The target is a solute-binding protein family 3/N-terminal domain-containing protein from Shewanella.

Target sequence: MSVSITHAEPFYVDAIEYPPYLIQQQTDRGEAFAKLSQAMTSSGFEVTANFLSSARVHKKLVNQDWCASFVPPFETKKNHKLVPLYDDILELKLHRLVQPSQFTGDKIEGKRIAQLRMMQPAGVIKQFSDNGAKLFNVESIQQGTYLLIKKRVDYVYADLHSITYAANQLGFPLEQIQSSTTVFRRFPIGVWINTSCPLSQKILNHLDSKGFKAL

Starting nanobody, numbered sequentially along the chain: EVQLVESGGGLVQPGGSLRLSCAASGFTIEDYNMAWFRQAPGKEREGVSGIQVFDGKTYYADSVKGRFTISSDNAKNTVYLQMNSLRPEDTAVYYCARGKGGLSSELDPDDIDYWGKGTLVTVSS

Here is the predicted structure of the unmutated complex.
């Protein structure tokens, strides 16, 4: 019989408030963190979600100051590995209150767009402002959806699952929200690993042994 | 123009209570996250409490949790900070703040786009 003191190696994963996938004030931290945490059982690592604002995570990604992140880097590099946690592809679109016309998402000049805050606009967000959209910073899709419902913004930039979750939480009929046919960004839902970090290969090997293969 | 006007500061004895008010104009507080920060002499401005007004989610610094309560009155476009069980360490200028978007649970000053002028709270015998 032995009494062991176990010192699991810390494994921090940068996260943002992004329900239902990532929820800071929920015990399991949301579906995506729960799935990662389950995959890391018996790994010798203690997995912790490091919740930060969207802007701070993006700054860390740009500055190469990260080891693991649920938020994809804007510019994928050879030392960046994605480990998908889901089979589905997350598609970022524009969402508006329903109107009779088709919603392509191409006409954004003069439109107020709720979007997760960045310290400095880049990628698609920069394209929106360069094409004359007025950015409205939010820290969660819940906030963005609220603003859409109250007609404080014209569009929300988000995926359909997050908008659906937000509308349900706000008691708003999903059929009154219309998604653009244009998809502005696609990526698998998963965790990004920076292989420049010392423990990255052990983490990748463990996830692979559990059926979560890096791409 | 966005304006945040704090009131309710003053001198109070340890163990006492104060209620701070922040009257907002130029925007609707329900669309934003609102916060209270404080700055003691010679120290950095630190987050005290925040509120996501549309759904009432609140955040508190560990040092004030259980003693301070943030709330809002959307009809008056006003945010409140009820401060109970005051200690000398709570002596500071208290600032109302509006978030650039939301606020993280760490109540970071870098998330703020507008500050009030502040109201002084002195906790002293």
């Amino acid at each position: 019989m032995s009494v062991s003191i176990t010192h699991a190696e810390p494994f921090y994963v940068d996260a943002i408030e992004y329900p239902p996938y990532l929820i800071q004030q929920q015990t399991d931290r949301g579906e995506a963190f729960a799935k990662l945490s389950q995959a890391m059982t018996s790994s010798g690592f203690e997995v912790t979600a490091n919740f930060l604002s969207s802007a701070r995570v993006h700054k860390k990604l740009v500055n190469q100051d990260w080891c693991a992140s649920f938020v994809p880097p804007f510019e994928t590099k050879k030392n960046h590995k994605l480990v998908p946690l889901y089979d589905d592809i997350l598609e970022l679109k524009l969402h508006r209150l329903v109107q009779p016309s088709q919603f392509t998402g191409d006409k954004i000049e003069g439109k107020r767009i709720a979007q997760l805050r960045m310290m400095q606009p880049a990628g698609v967000i920069k394209q929106f402002s360069d094409n004359g959209a007025k950015l409205f910073n939010v820290e969660s899709i819940q906030q963005g959806t609220y603003l859409l419902i109250k007609k404080r913004v014209d569009y929300v930039y988000a995926d359909l699952h997050s908008i659906t979750y937000a509308a349900n939480q706000l008691g708003f009929p999903l059929e009154q929200i219309q998604s653009s046919t244009t998809v502005f960004r696609r990526f698998p839902i998963g965790v990004w690993i920076n292989t420049s970090c010392p423990l990255s290969q052990k983490i990748l090997n463990h996830l692979d042994s559990k059926g979560f293969k890096a791409l | 123009e966005v304006q945040l006007v704090e009131s309710g500061g003053g001198l109070v004895q340890p163990g006492g209570s104060l209620r701070l008010s922040c009257a907002a104009s130029g925007f609707t507080i329900e669309d934003y996250n609102m916060a209270w920060f404080r700055q003691a002499p010679g120290k950095e401005r630190e987050g005290v409490s925040g509120i996501q007004v549309f759904d009432g989610k609140t955040y508190y610094a560990d040092s004030v949790k259980g003693r301070f309560t943030i709330s809002s009155d959307n009809a008056k476009n006003t945010v409140y900070l009820q401060m109970n069980s005051l200690r000398p360490e709570d002596t500071a200028v208290y600032y109302c703040a509006r978030g650039k978007g939301g606020l993280s649970s760490e109540l970071d000053p870098d998330d703020i786009d507008y500050w009030g002028k502040g109201t002084l709270v002195t906790v002293s015998s």

Every structure and every change in binding we discuss is computed, with nothing measured at the bench.

## Round 1: G102A/D111Y

We begin with G102A/D111Y, both in the binder's CDR3 loop, and predicted affinity falls sharply. In the starting design, our first reference, Asp111 forms salt bridges with the target's Arg56 and Arg117, while Gly102 only grazes the target's Glu139 and Gln143. The variant cannot be placed with confidence. Losing a negative charge between two arginines is a plausible cause, although alanine may also disturb the loop. We keep the starting design.

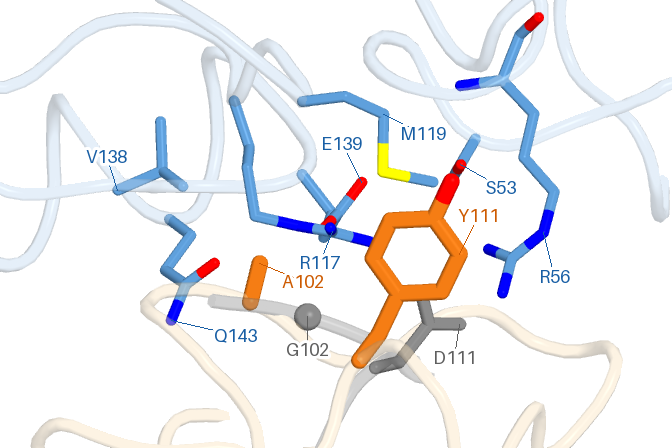
D111Y and G102A overlaid on the reference pose, with old side chains in gray, new ones in orange, and target residues, including Arg56, Arg117 and Glu139, in blue. Each close-up shows one of several predicted models, with close polar atoms joined by dashes; some don't hold up in repeat predictions, and the text doesn't count them.

## Round 2: D31L/K100P/G102Y

With D31L/K100P/G102Y, predicted affinity again falls a long way. Asp31, in CDR1, makes a salt bridge to the target's Arg152, rests against its Leu147 and has a backbone hydrogen bond with its Gln143. Leucine cannot supply that charge. In CDR3, proline removes a lysine lying near the target's Arg117 but constrains the backbone, and tyrosine adds bulk where there is only glycine. No reliable pose emerges to help separate these effects, and the reference stands.

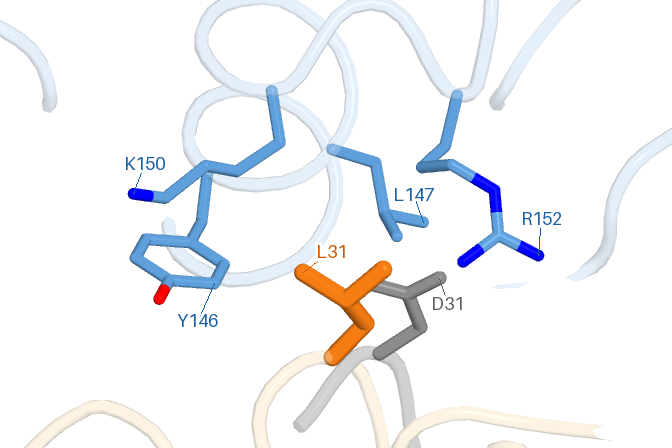
D31L beside the target's Tyr146, Leu147, Lys150 and Arg152.

## Round 3: T28K/D108N

Next comes T28K/D108N, and predicted affinity rises. The local contacts don't explain why. In CDR1, Lys28 lies against the target's Arg152, positive beside positive, where threonine hardly reaches. In CDR3, Asn108 still touches the target's Arg56 but gives up the aspartate's salt bridge.

The benefit may lie elsewhere in the binder: Glu30 gains a salt bridge to the target's Arg152, while Ser104 and Asp111 settle against the target's Ser53 and Arg117, respectively. Both replacements go into the new reference.

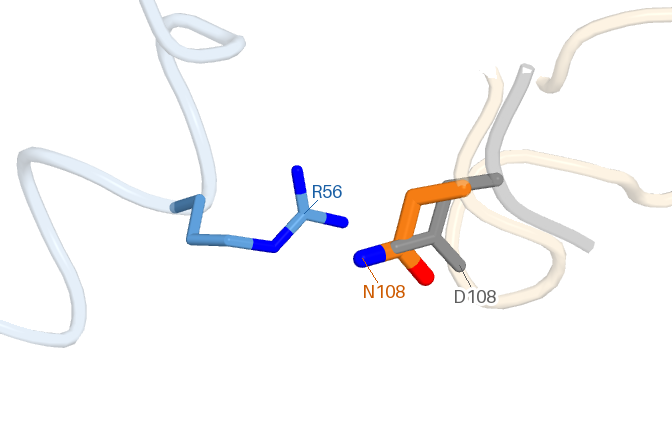
D108N next to the target's Arg56.

## Round 4: D31Y/N33T/S104W

For D31Y/N33T/S104W, predicted affinity falls. Tyr31 keeps the backbone hydrogen bond and adds contact with the target's Tyr146, but neither it nor the binder's Glu30 now makes a salt bridge to the target's Arg152. Thr33 loses asparagine's faint contact with the target's Gln143, and Trp104, for all its size, only skims the target's Gln24 and Ser53. The binder's Glu106 also lets go of the target's Leu52 and Ser53. Extra aromatic surface seems a poor trade for these interactions, and we carry nothing forward.

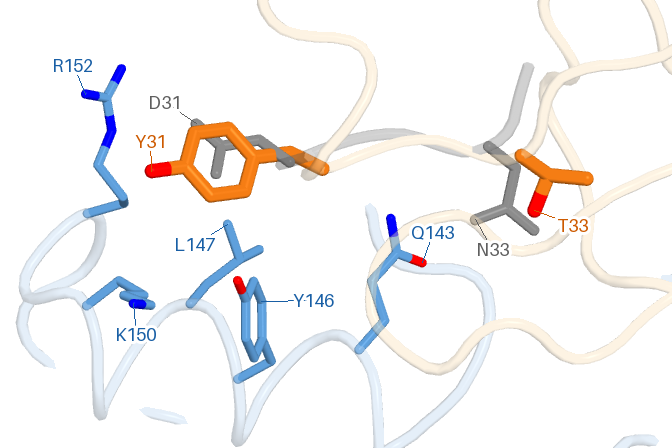
D31Y and N33T with the target's Gln143, Tyr146, Leu147 and Arg152.

## Round 5: N33H/D55N/K100D

Now take N33H/D55N/K100D: predicted affinity rises. Look at the binder's position 100. Lysine puts a positive charge beside the target's Arg117, whereas aspartate makes a salt bridge and a backbone hydrogen bond with that arginine, plus a hydrogen bond to the target's Asn137. His33 now leans on the target's Glu139, and position 55, in CDR2, has no lasting contact before or after.

The gain comes even though the binder's Lys57 loses its salt bridge to the target's Glu17. The charge reversal is the most persuasive explanation, but it is not tested alone. All three replacements join the reference.

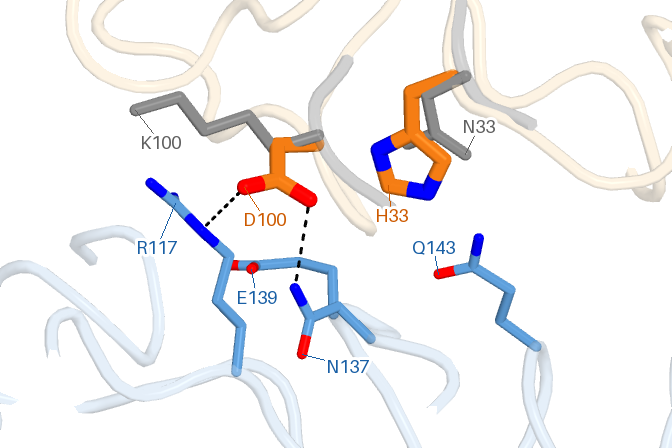
K100D and N33H among the target's Arg117, Asn137, Glu139 and Gln143.

## Round 6: G101P/S104A

The CDR3 pair G101P/S104A makes predicted affinity fall. Pro101 retains glycine's backbone hydrogen bond to the target's Gln143 and adds contact with its Asn137. Ala104 stays on the target's Ser53, exchanging Leu52 for Glu139 as its other partner.

Although some further contacts appear, CDR1 loosens: Lys28 no longer rests on the target's Arg152, Glu30 loses its salt bridge there, and Asp31 loses its backbone hydrogen bond. Perhaps a stiffer CDR3 shifts how the neighbouring loop sits. The reference is unchanged.

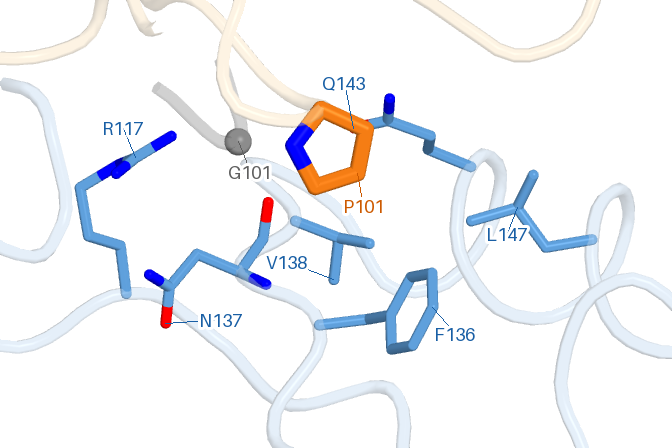
G101P near the target's Arg117, Phe136, Asn137 and Gln143.

## Round 7: F54A/G101P

With F54A/G101P, predicted affinity falls steeply. Phe54, in CDR2, nestles against the target's Gln142, Gln143, Tyr146 and Leu170, a helical patch that alanine's methyl group could hardly cover. The previous variant also carries Pro101 and still finds a clear pose, while this one does not. That points toward the missing ring, though the two differ at position 104 as well. Neither replacement is kept.

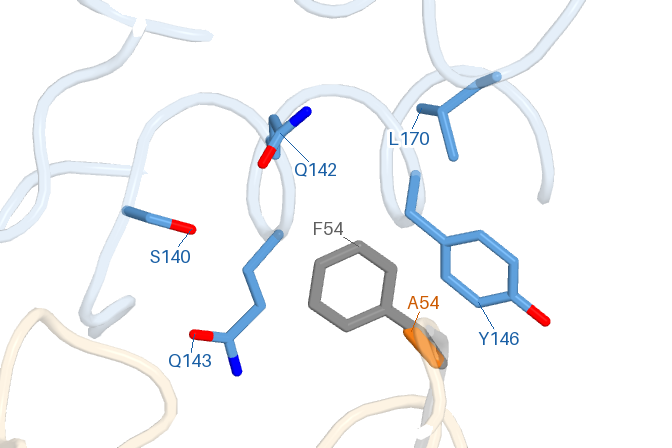
F54A superimposed on the reference pose, with the target's Gln142, Gln143, Tyr146 and Leu170.

## Round 8: D31T/E106D

D31T/E106D brings a large fall in predicted affinity. Threonine removes the charge that pairs with the target's Arg152. In CDR3, Glu106 lies along the target's Leu52 and forms a salt bridge with its Arg56; aspartate has the same charge but is one carbon shorter, so it may not reach. The variant's placement is uncertain, either change could be responsible, and we stay with the reference.

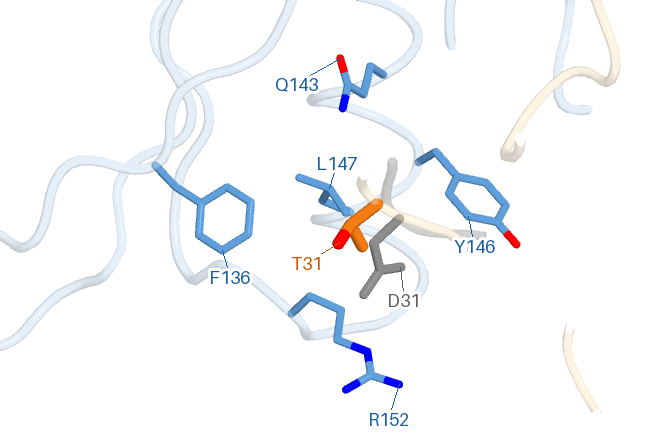
D31T with the target's Phe136, Gln143, Leu147 and Arg152.

## Round 9: Y32D/Y59R

When we come to Y32D/Y59R, predicted affinity falls heavily, leaving no dependable pose. Tyr32, in CDR1, sits against the target's Phe136, and a small, charged aspartate is a poor partner for that nonpolar ring. Tyr59, in CDR2, only brushes the target's Gln25. Position 32 is thus the likelier cause, though the new arginine could contribute. Both tyrosines stay.

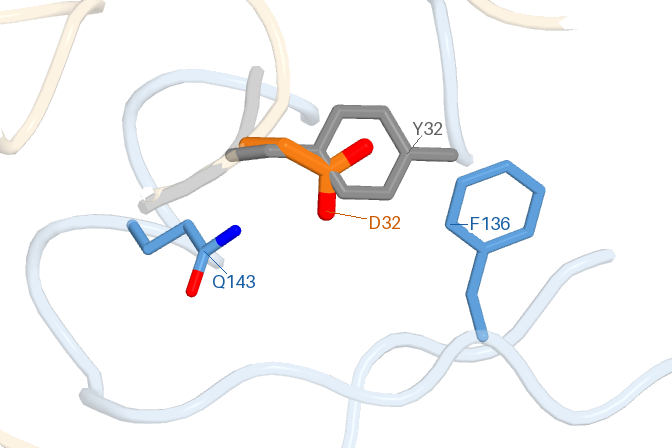
Y32D beside the target's Phe136 and Gln143.

## Round 10: K57S/L103V

With K57S/L103V, predicted affinity rises. In the reference, Lys57 of CDR2 has only glancing contact with the target's Glu17 and Gln25, as does Leu103 of CDR3 with the target's Glu139. Neither smaller residue touches the target consistently, so the contacts offer no clear explanation. Trimming flexible side chains that contribute little may help the loops settle. This variant becomes the reference.

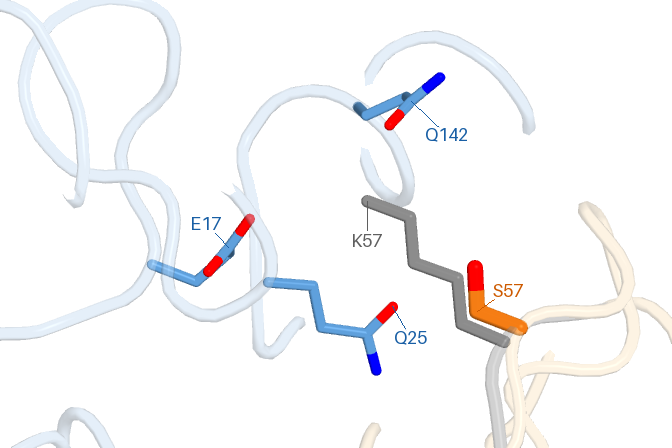
K57S with the target's Glu17, Gln25 and Gln142.

## Round 11: D100E/G101L/D110L

Three CDR3 replacements, D100E/G101L/D110L, make predicted affinity fall sharply. Glutamate preserves Asp100's charge, but its extra length may spoil the fit to the target's Arg117 and Asn137. Leucine at 101 adds bulk where the backbone bonds to the target's Gln143, and leucine at 110 removes a negative charge at the fringe of the target's Arg56 and Arg117. Without a trustworthy pose these remain possibilities, and the reference holds.

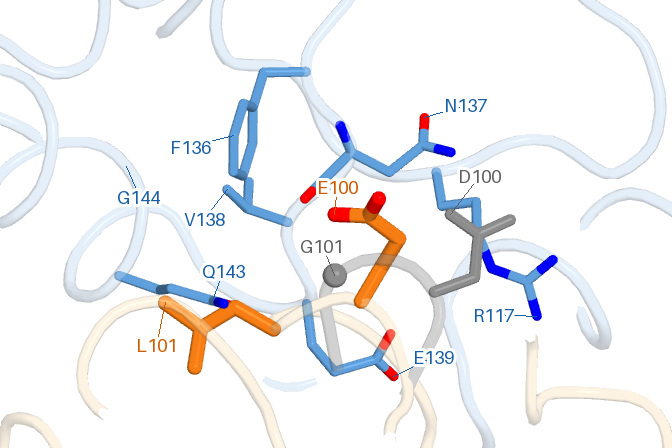
G101L and D100E overlaid on the reference pose, near the target's Arg117, Asn137 and Gln143.

## Round 12: D31P/Y32F

Back in CDR1 we have D31P/Y32F, for which predicted affinity falls far below the reference. Phenylalanine could in principle preserve tyrosine's contact with the target's Phe136. Proline is the more drastic change, removing the charge facing the target's Arg152 and restricting a backbone that bonds to its Gln143. We can suspect proline, but there is no convincing pose to check, and the pair is dropped.

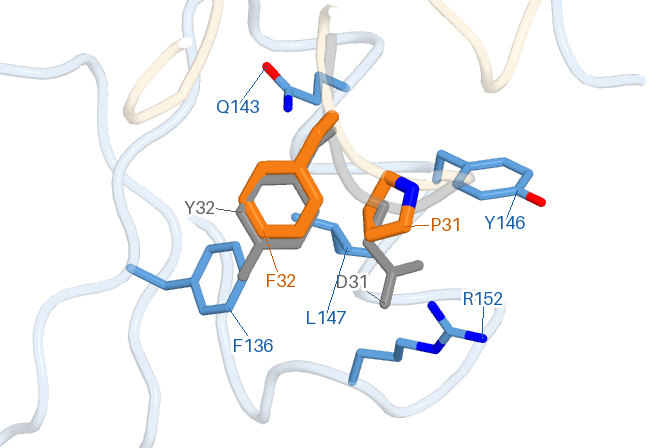
D31P and Y32F with the target's Phe136, Gln143, Leu147 and Arg152.

## Round 13: G102R/S104E

For G102R/S104E, the fall in predicted affinity is large. You might expect Arg102 to pair with the target's nearby Glu139, but the complex is too uncertain to show any such bridge. Glycine may be providing a turn or a close fit that arginine cannot. Glutamate also brings length and charge to the spot where the small Ser104 meets the target's Ser53. We keep neither.

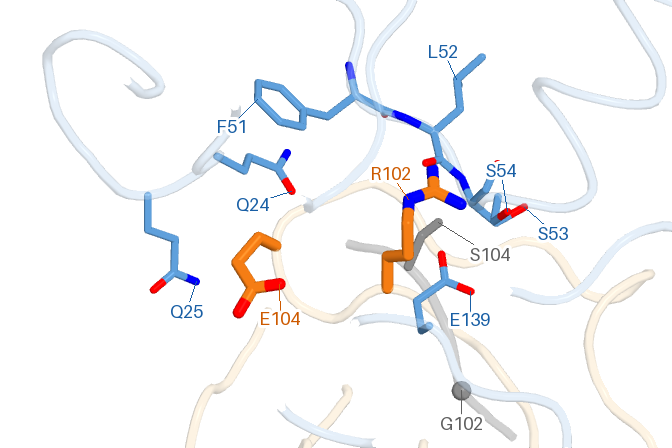
G102R and S104E placed on the reference pose, with the target's Gln24, Leu52, Ser53 and Glu139.

## Round 14: G102T/N108G

G102T/N108G follows, and predicted affinity falls steeply, with no well-defined pose. Glycine at 108 removes the side chain that touches the target's Arg56, while threonine puts a branched side chain near the target's Glu139 and Gln143. Alanine, tyrosine, arginine and threonine at the binder's position 102 have now all accompanied large losses. That suggests glycine matters for loop shape despite its scant contact, although it is never replaced alone. The reference remains.

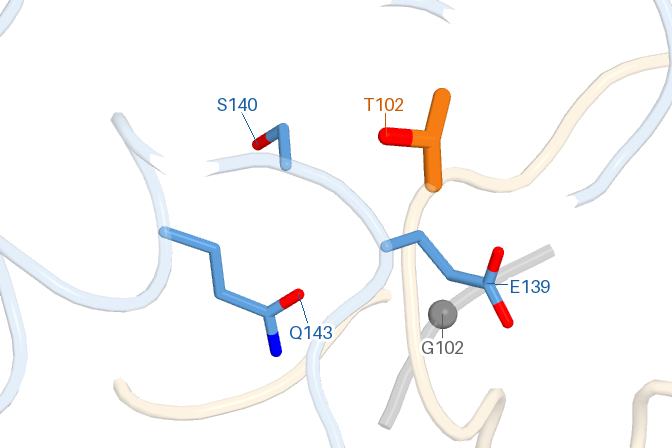
G102T near the target's Glu139, Ser140 and Gln143.

## Round 15: D31W/D100Q/G101T

Under D31W/D100Q/G101T, predicted affinity falls a long way. The binder gives up the aspartates that pair with the target's Arg152 and Arg117, and gains a branched side chain where Gly101 approaches the target's Gln143. Weakening CDR1 and CDR3 together could explain why the variant cannot be reliably positioned. We set it aside.

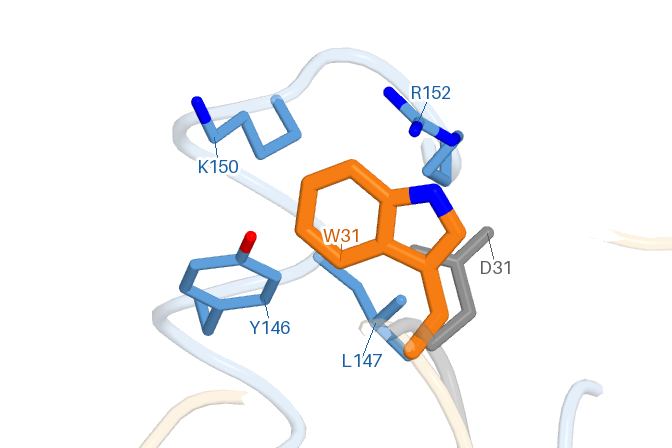
D31W superimposed on the reference pose, beside the target's Tyr146, Leu147, Lys150 and Arg152.

## Round 16: D31L/D100W

With D31L/D100W, predicted affinity also falls sharply. The same two aspartates are gone, this time with the binder's Gly101 intact, and again no credible pose results. Leucine and tryptophan can lie along an arginine but cannot balance its charge, so hydrophobic bulk appears to be no substitute for these salt bridges. The reference keeps both aspartates.

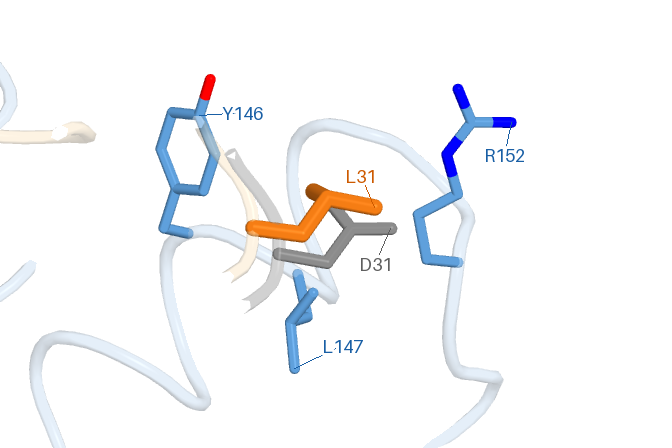
D31L with the target's Tyr146, Leu147 and Arg152.

## Round 17: D100Q/S105T

For D100Q/S105T, predicted affinity falls. Gln100 still touches the target's Arg117, but the salt bridge is gone, along with the hydrogen bond to the target's Asn137. Thr105 keeps serine's hydrogen bond to the target's Gln24 and adds some packing, while the binder's Glu106 loses its hold on the target's Leu52 and Ser53 backbone. This fits the idea that charge matters at position 100, without isolating it. Neither replacement is adopted.

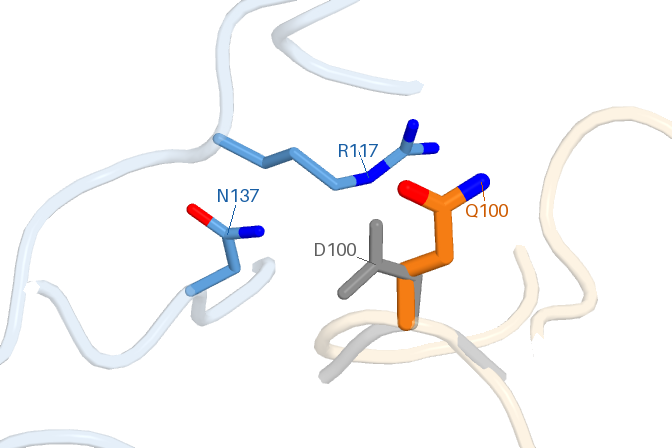
D100Q next to the target's Arg117 and Asn137.

## What this target wants

The best design is the reference from round 10. It carries T28K/N33H/D55N/K57S/K100D/L103V/D108N, and its predicted affinity is far above that of the start.

Its sequence: EVQLVESGGGLVQPGGSLRLSCAASGFKIEDYHMAWFRQAPGKEREGVSGIQVFNGSTYYADSVKGRFTISSDNAKNTVYLQMNSLRPEDTAVYYCARGDGGVSSELNPDDIDYWGKGTLVTVSS

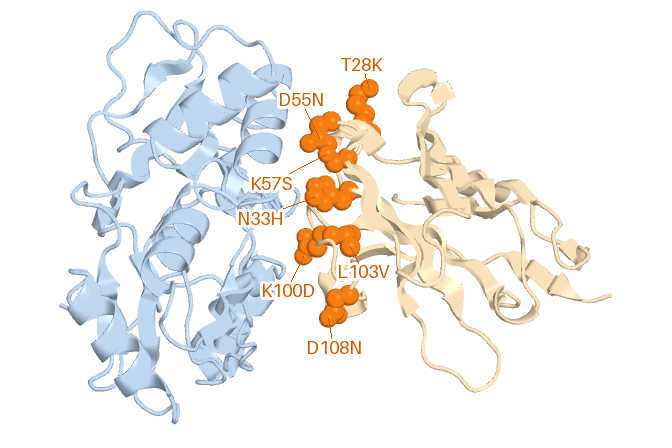
The whole final complex, with the target in pale blue, the binder in pale orange, and side chains that differ from the start as orange spheres.

Above all, the predictions favor acidic side chains facing the target's arginines: the binder's Glu30 and Asp31 at Arg152, Asp100 at Arg117, Glu106 at Arg56, and Asp111 between Arg56 and Arg117. Placement seems to count more than total charge, since the best design accommodates Lys28 and a neutral Asn108.

They also favor aromatic rings at binder positions 54, on the helical patch around the target's Tyr146, and 32, against the target's Phe136. Small polar serines at 104 and 105 suit the target's Ser53 and Gln24, glycines at 101 and 102 appear to let CDR3 fit, and positions 57 and 103 need no large side chain.

The changes to avoid are removing or resizing the paired acids, stripping those aromatic rings, and crowding or stiffening the glycine stretch. Because every round combines replacements, each of these preferences is an inference from the pattern of predictions.